Substitutions in a minibinder against DksA

The target is the bacterial RNA polymerase-binding transcription factor DksA.

Target sequence: MTQDEARAALLKRQAELDEEDRISAEGRAPVTLQQDSVGRLSRMDAMQQQAMAQAQERRRAAERKRIEAALQRLDEGEWGYCVRCGDEIAEKRLEHDPSVASCVNCAAAA

Starting minibinder sequence: SNRERGERGAEAFLIELRALVANGPSPTELAKIIIQFNREAKGYPKELVEEALAEAKERLARMT

Predicted complex (target, then binder):
């Protein structure tokens, strides 16, 4: 994977995350909860769905940070090298996820 | 010879690396120094590059 290919893949993934955020924001609305015993179970389901949506938002935010850091490493000529030890990152690892910052050895030692 | 040119290149990297390491870099700074030298050394024999970087890599491993 070349640096140009990595940049294109990272920018594409960034645009995908932006679209997922837009769709998620449009689909979220306050849930009107009912008062009966069936409504209590419905309230618990609604709270669980909200917690899952918040967790997904956190996952997207974390991936966005990794992408932004990888794009900065591309700009600085540091992409493809482990930020912990300076060794080259395996090509298969970068092909799978061009946003990875560390080699397998350093990732395992964390 | 090609071997002699490669050895001169590794010696130059070692001299530059020793100077940068003498400034007492942090682990993050030392990793970036190693990245710079790995990137710049891509045209050189791997054996000479590994030899030139061995001390810096060992030092970084002890710091982390």
């Amino acid at each position: 994977m070349t640096q140009d290919e990595a940049r294109a893949a990272l920018l594409k993934r960034q645009a995908e995350l932006d679209e997922e955020d837009r769709i998620s924001a449009e689909g979220r609305a306050p849930v009107t909860l009912q008062q009966d015993s069936v409504g209590r179970l419905s309230r618990m389901d609604a709270m669980q769905q909200q917690a899952m949506a918040q967790a997904q938002e956190r996952r997207r935010a974390a991936e966005r940070k990794r992408i932004e850091a990888a794009l900065q490493r591309l700009d600085e000529g540091e992409w493809g090298y482990c930020v912990r030890c300076g060794d080259e990152i395996a090509e298969k690892r970068l092909e799978h996820d061009p946003s990875v910052a560390s080699c397998v050895n350093c990732a395992a030692a964390a | 010879s090609n071997r002699e040119r490669g050895e001169r290149g590794a010696e130059a990297f070692l001299i530059e690396l020793r100077a940068l390491v003498a400034n007492g870099p942090s682990p993050t700074e030392l990793a970036k120094i190693i990245i710079q030298f790995n990137r710049e050394a891509k045209g050189y024999p791997k054996e000479l590059v590994e030899e030139a970087l061995a001390e810096a890599k060992e030092r970084l491993a002890r710091m982390t």

All structures and outcomes here are computed predictions, and none comes from an experiment.

Problem 1. The starting design is our first baseline. Its Ala31, in helix 2, grazes the target loop from Val83 to Gly86, and its last residue, Thr64, brushes target Arg84. Is Ala31Val + Thr64Gln likely to strengthen binding?

Solution. Yes, by a large predicted margin, and this variant becomes the baseline. Val31 rests against target Val83, Arg84 and Cys85, while Gln64 hydrogen-bonds to the backbone of target Arg84. Both larger side chains seem to close gaps, but we cannot divide the credit between them.

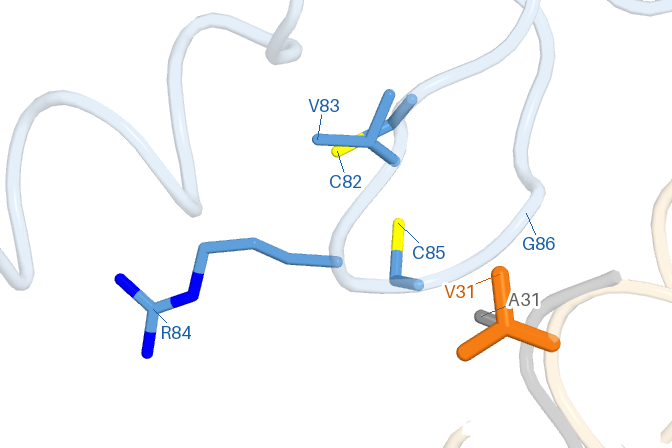
Ala31Val beside target Cys82 to Gly86, with the old side chain gray, the new one orange and target residues blue. Each close-up shows one of several predicted models, with close polar atoms joined by dashes; only those that persist from model to model count as bonds in the text.

Problem 2. In binder helix 2, Ile35 lies against target Glu78, Tyr81 and Gly86, and Lys42 forms a salt bridge with target Glu88. Is Ile35His + Lys42His an upgrade over the baseline?

Solution. No, it is a large predicted downgrade, and no reliable binding arrangement emerges. Histidine is more polar than isoleucine, and shorter and less often charged than lysine, so it may fill neither role.

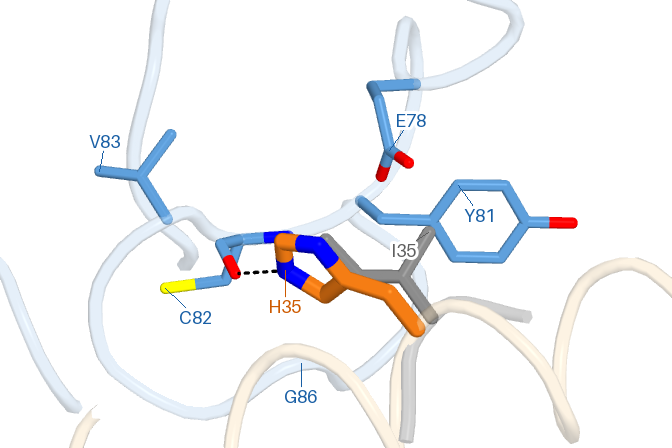
Ile35His near target Glu78, Tyr81 and Gly86.

Problem 3. Binder Ile34, also in helix 2, sits on target Gly86, which Ile35 touches along with target Glu78 and Tyr81. How does Ile34Arg + Ile35Leu alter recognition of the target?

Solution. Predicted recognition worsens sharply, leaving the binder's placement uncertain. Arginine brings a charge to a close contact, and leucine branches differently from isoleucine. Either could spoil the fit.

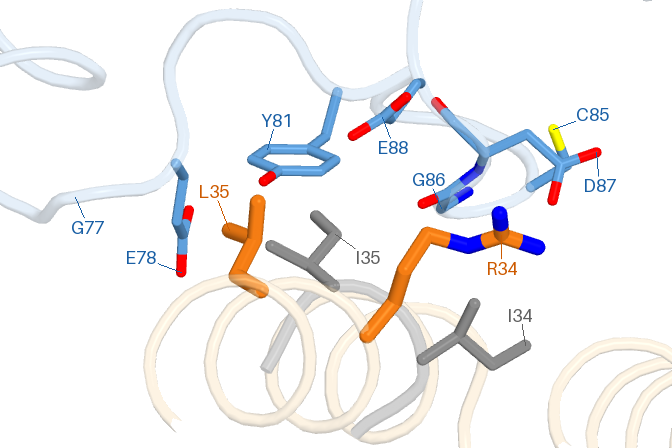
Ile34Arg + Ile35Leu laid onto the baseline's pose, near target Glu78, Tyr81 and Gly86.

Problem 4. While binder Ile34 covers target Gly86, Lys57 in helix 3 pairs with the negative charge of target Asp87. Is Ile34Val + Lys57Leu likely to strengthen binding?

Solution. No, it probably weakens it greatly, and the new contacts cannot be trusted. Leucine cannot form a salt bridge and valine offers less surface for packing, so both may contribute.

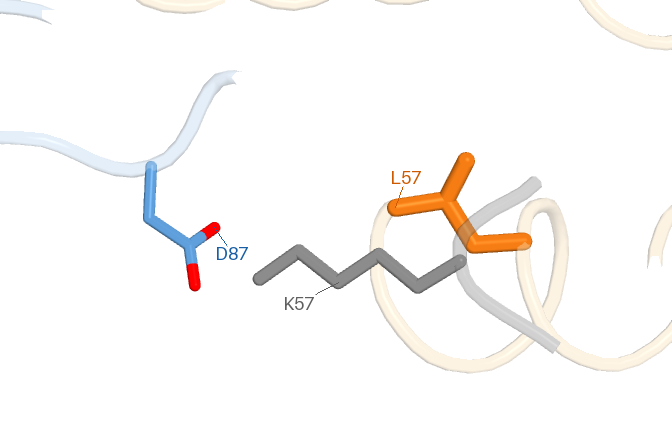
Lys57Leu superimposed on the baseline's pose, beside target Asp87.

Problem 5. Binder Asn38 leans on target Tyr81 and hydrogen-bonds to the backbone of target Gly86, the residue beneath binder Ile34. Is Ile34Phe + Asn38Met an upgrade?

Solution. No, the computed result is a steep downgrade with no well-defined complex. Methionine lacks the amide that made the hydrogen bond, and phenylalanine may be too bulky so near the target backbone.

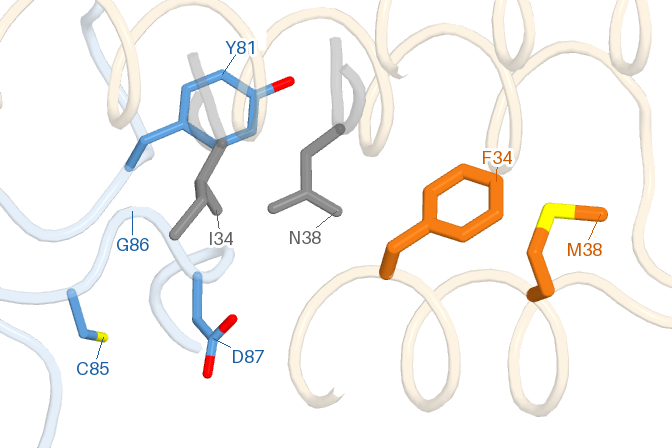
Ile34Phe + Asn38Met laid onto the baseline's pose, near target Tyr81 and Gly86.

Problem 6. Lys32 in binder helix 2 makes a salt bridge to target Glu78, and binder Gln64 bonds to the backbone of target Arg84. How does Lys32Asn + Gln64Asp alter recognition?

Solution. It is predicted to worsen greatly, and the binder finds no dependable position. Removing a positive charge and adding a negative one plausibly works against a target loop that carries Glu78, Asp87 and Glu88.

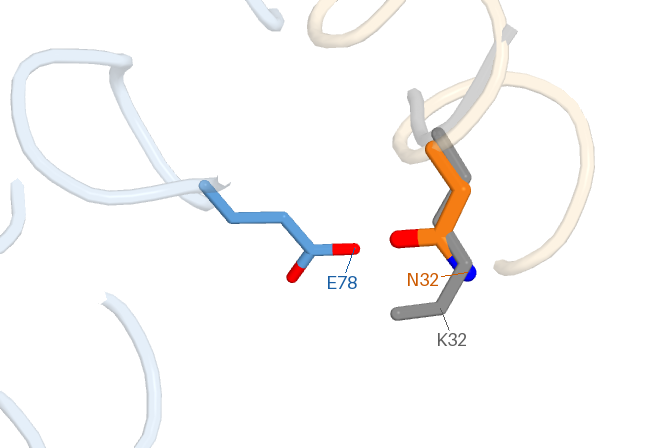
Lys32Asn superimposed on the baseline's pose, beside target Glu78.

Problem 7. Consider binder Ile34 alone, with its contact to target Gly86. Is Ile34Asp likely to strengthen binding?

Solution. No, much weaker binding is expected, with no clear docking geometry. Glycine has no side chain, so whatever covers it lies against backbone. A carboxylate there probably gives up surrounding water without gaining a partner charge.

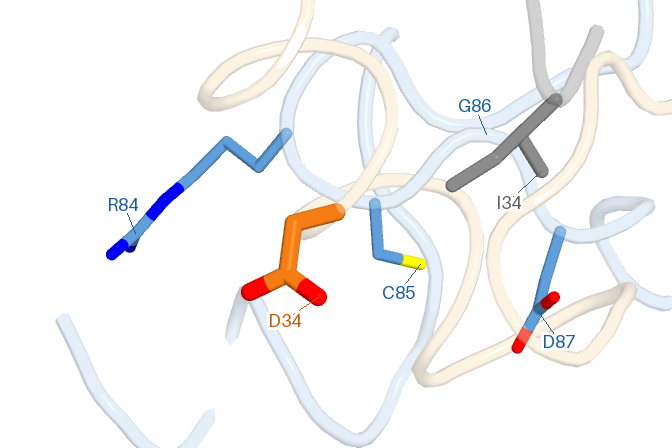
Ile34Asp laid onto the baseline's pose, near target Arg84 to Asp87.

Problem 8. Binder Lys42 pairs with the carboxylate of target Glu88. Is Lys42Tyr an upgrade over the baseline?

Solution. No, it is a large downgrade in the prediction. Tyr42 makes no lasting contact with the target, and the binder shifts. The likely trouble is that the salt bridge goes and the rigid ring supplies nothing in its place.

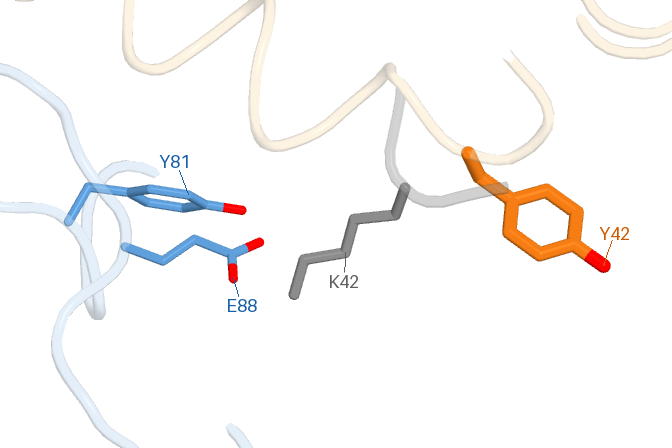
Lys42Tyr with target Tyr81 and Glu88.

Problem 9. Binder Ile35 nestles among target Glu78, Tyr81 and Gly86. How does Ile35Asn alter recognition?

Solution. Modelled recognition becomes far worse, and the bound arrangement is unresolved. Asparagine is not much smaller than isoleucine but is polar, which suggests that this patch needs a hydrophobic partner.

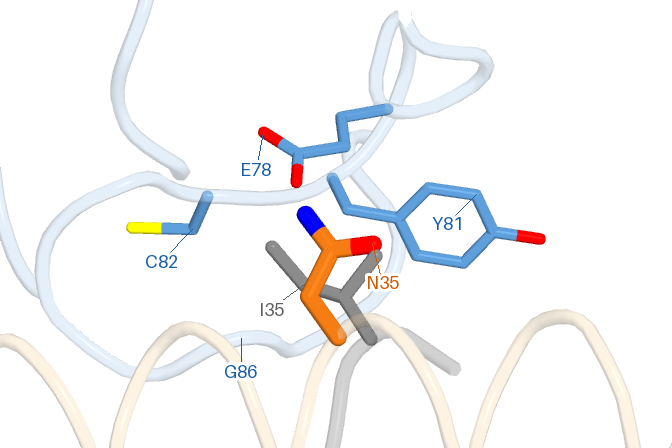
Ile35Asn among target Glu78, Tyr81, Cys82 and Gly86.

Problem 10. Arg39 in binder helix 2 hydrogen-bonds to the backbone of target Gly77 and lies along target Tyr81. Binder Lys57 pairs with target Asp87. Is Arg39Lys + Lys57Tyr likely to strengthen binding?

Solution. No, it probably weakens it a great deal. Lys39 keeps both of arginine's contacts, whereas Tyr57 only skims target Cys85 and Asp87. The lost salt bridge is therefore the likelier cause, although this trial does not isolate it.

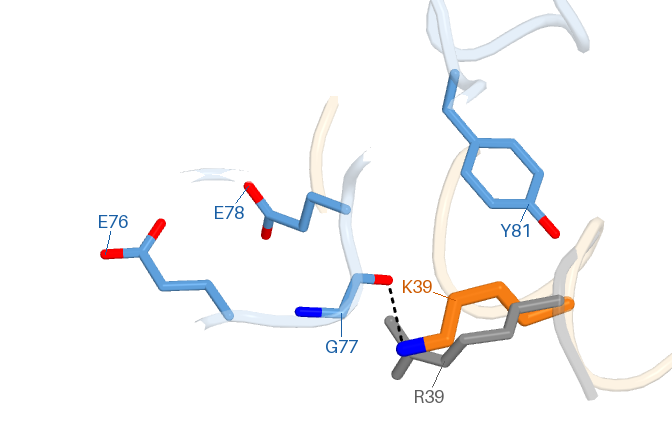
Arg39Lys near target Gly77 and Tyr81.

Problem 11. Take the same binder residues, Arg39 on target Gly77 and Tyr81, and Lys57 on target Asp87. Is Arg39Asn + Lys57Arg an upgrade?

Solution. No, it is a large computed downgrade, without a convincing complex to inspect. Asparagine may be too short to reach the target backbone. Arginine preserves the charge at position 57, but its different shape could also matter.

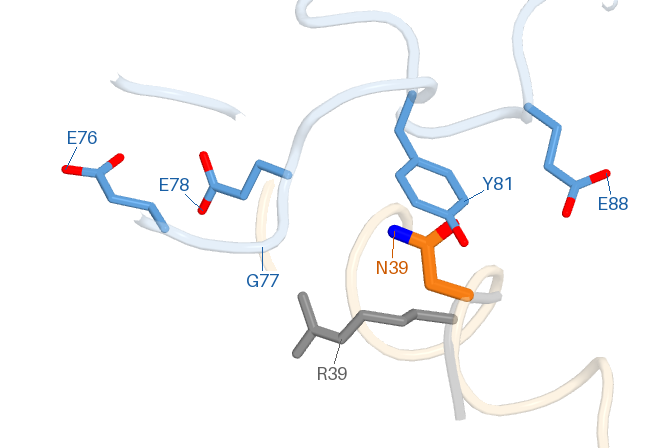
Arg39Asn superimposed on the baseline's pose, near target Gly77 and Tyr81.

Problem 12. Binder Ile34 and Ile35 share target Gly86, and Ile35 also meets target Glu78 and Tyr81. How does Ile34Asn + Ile35Phe alter recognition?

Solution. It worsens greatly in the prediction, and the binder cannot be placed with confidence. Position 34 turns polar while position 35 gains a ring that may crowd the target loop, and either might be enough.

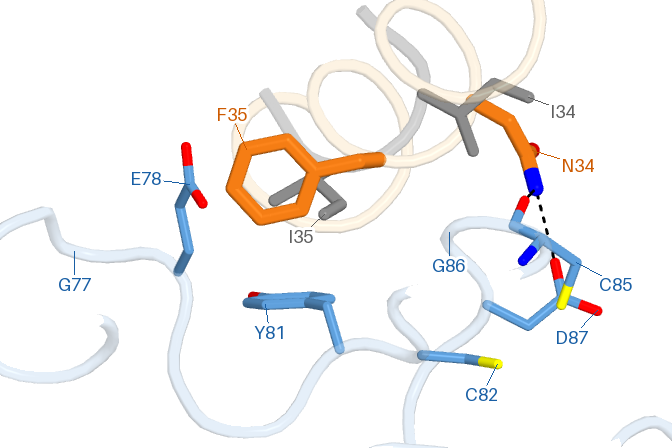
Ile34Asn + Ile35Phe facing target Glu78, Tyr81 and Gly86.

Problem 13. Binder Lys32 and Lys42 form salt bridges with target Glu78 and Glu88, respectively. Is Lys32Arg + Lys42Gln likely to strengthen binding?

Solution. No, it is probably neutral, so the baseline stays. Arg32 lies against target Glu78 and bridges to both it and target Glu76. Gln42 gives up the salt bridge but hydrogen-bonds to target Tyr81. The gains may simply offset the loss.

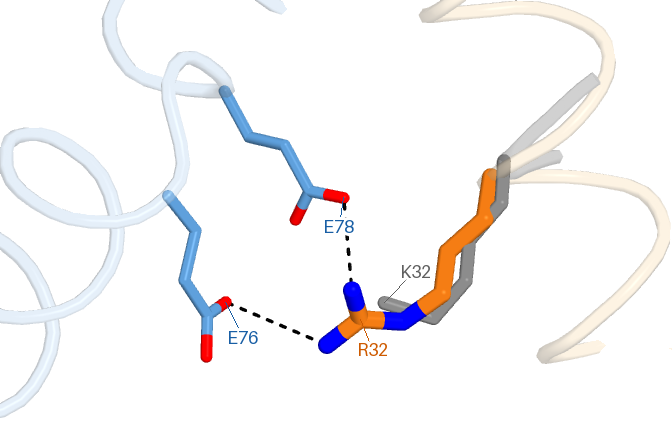
Lys32Arg with target Glu76 and Glu78.

Problem 14. Ile33 lies in binder helix 2 and has no consistent contact with the target. Is Ile33Leu an upgrade over the baseline?

Solution. Yes, it is a predicted upgrade and becomes the new baseline. Leu33 has no consistent target contact either, and binder Gln64 loses its hydrogen bond to target Arg84, so the contacts do not explain the gain. Leucine may favor the helix or fit better within the binder.

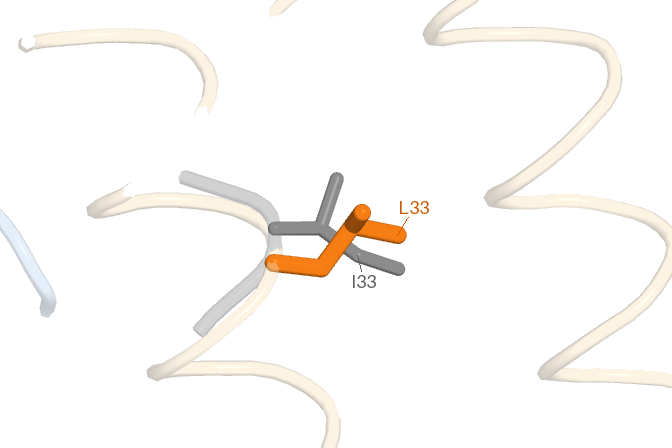
Ile33Leu, with no target residue near enough to be drawn.

Problem 15. Binder Asn38 touches target Tyr81 and hydrogen-bonds to the backbone of target Gly86. How does Asn38Glu alter recognition?

Solution. Computed recognition is far worse, with no trustworthy bound position. Glutamate is longer, cannot donate a hydrogen bond from its charged side chain, and may be repelled by the acidic target loop.

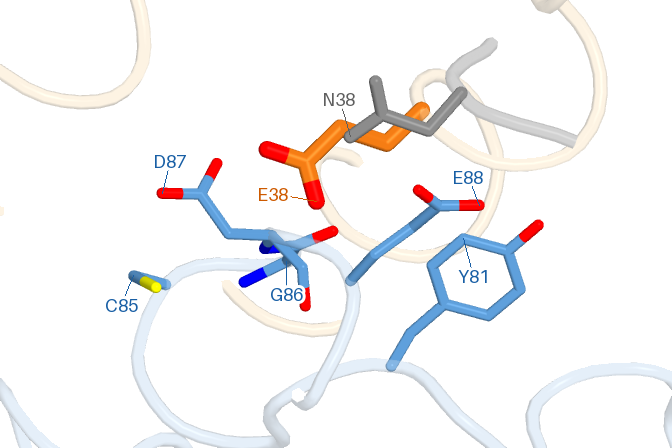
Asn38Glu laid onto the baseline's pose, near target Tyr81, Gly86, Asp87 and Glu88.

Problem 16. Pro25, in a binder loop, makes no lasting target contact. Binder Arg39 now rests on target Gly77 and Tyr81 and bonds to that glycine's backbone. Is Pro25Ala + Arg39Lys likely to strengthen binding?

Solution. Yes, likely, and both substitutions are kept. Ala25 gains no lasting contact, while Lys39 retains the hydrogen bond and the contact with target Tyr81, so the interface offers no clear explanation. Alanine might relax the binder loop, but neither substitution is tested alone. Since Lys39 is tolerated here, Lys57Tyr looks more responsible for the result of trial 10.

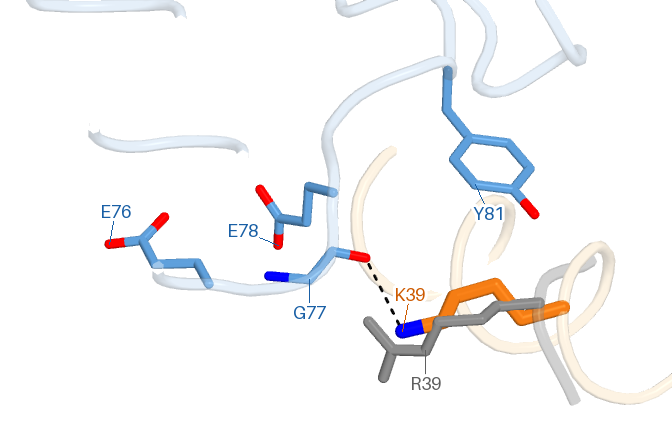
Arg39Lys beside target Glu76, Gly77, Glu78 and Tyr81.

The best design overall carries Pro25Ala + Ala31Val + Ile33Leu + Arg39Lys + Thr64Gln. It is predicted to be far better than the start, and its interface is modelled with confidence.

Final sequence: SNRERGERGAEAFLIELRALVANGASPTELVKLIIQFNKEAKGYPKELVEEALAEAKERLARMQ

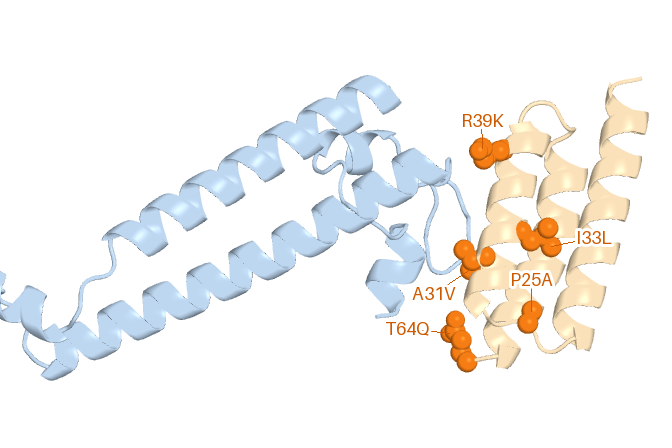
The whole final complex, with the target pale blue, the binder pale orange and side chains that differ from the start as orange spheres.

What, then, does DksA want from a binder? The predictions favor a helix laid against the target stretch from Glu76 to Glu88, with branched hydrophobic side chains at the center. Binder Val31 meets target Val83 and Cys85, Ile34 covers target Gly86, and Ile35 fits against target Glu78, Tyr81 and Gly86. From helix 3, binder Leu60 adds a contact with target Cys85. The favored designs also hydrogen-bond to the target backbone, through asparagine at binder position 38 and a long lysine or arginine at 39, both resting on target Tyr81.

Around this center, the predictions favor positive charge: binder Lys32 for target Glu76 and Glu78, Lys42 for target Glu88, and Lys57 for target Asp87. Arginine at 32 together with glutamine at 42 does about as well. Binder positions without target contacts, such as 33, can matter too.

The clearest things to avoid in the binder are an acid at 34 or 38, a polar residue such as asparagine at 35, and tyrosine at 42. Paired substitutions also argue, less directly, against rings at 34 or 35, a short side chain at 39, and loss of the positive charge at 32 or 57.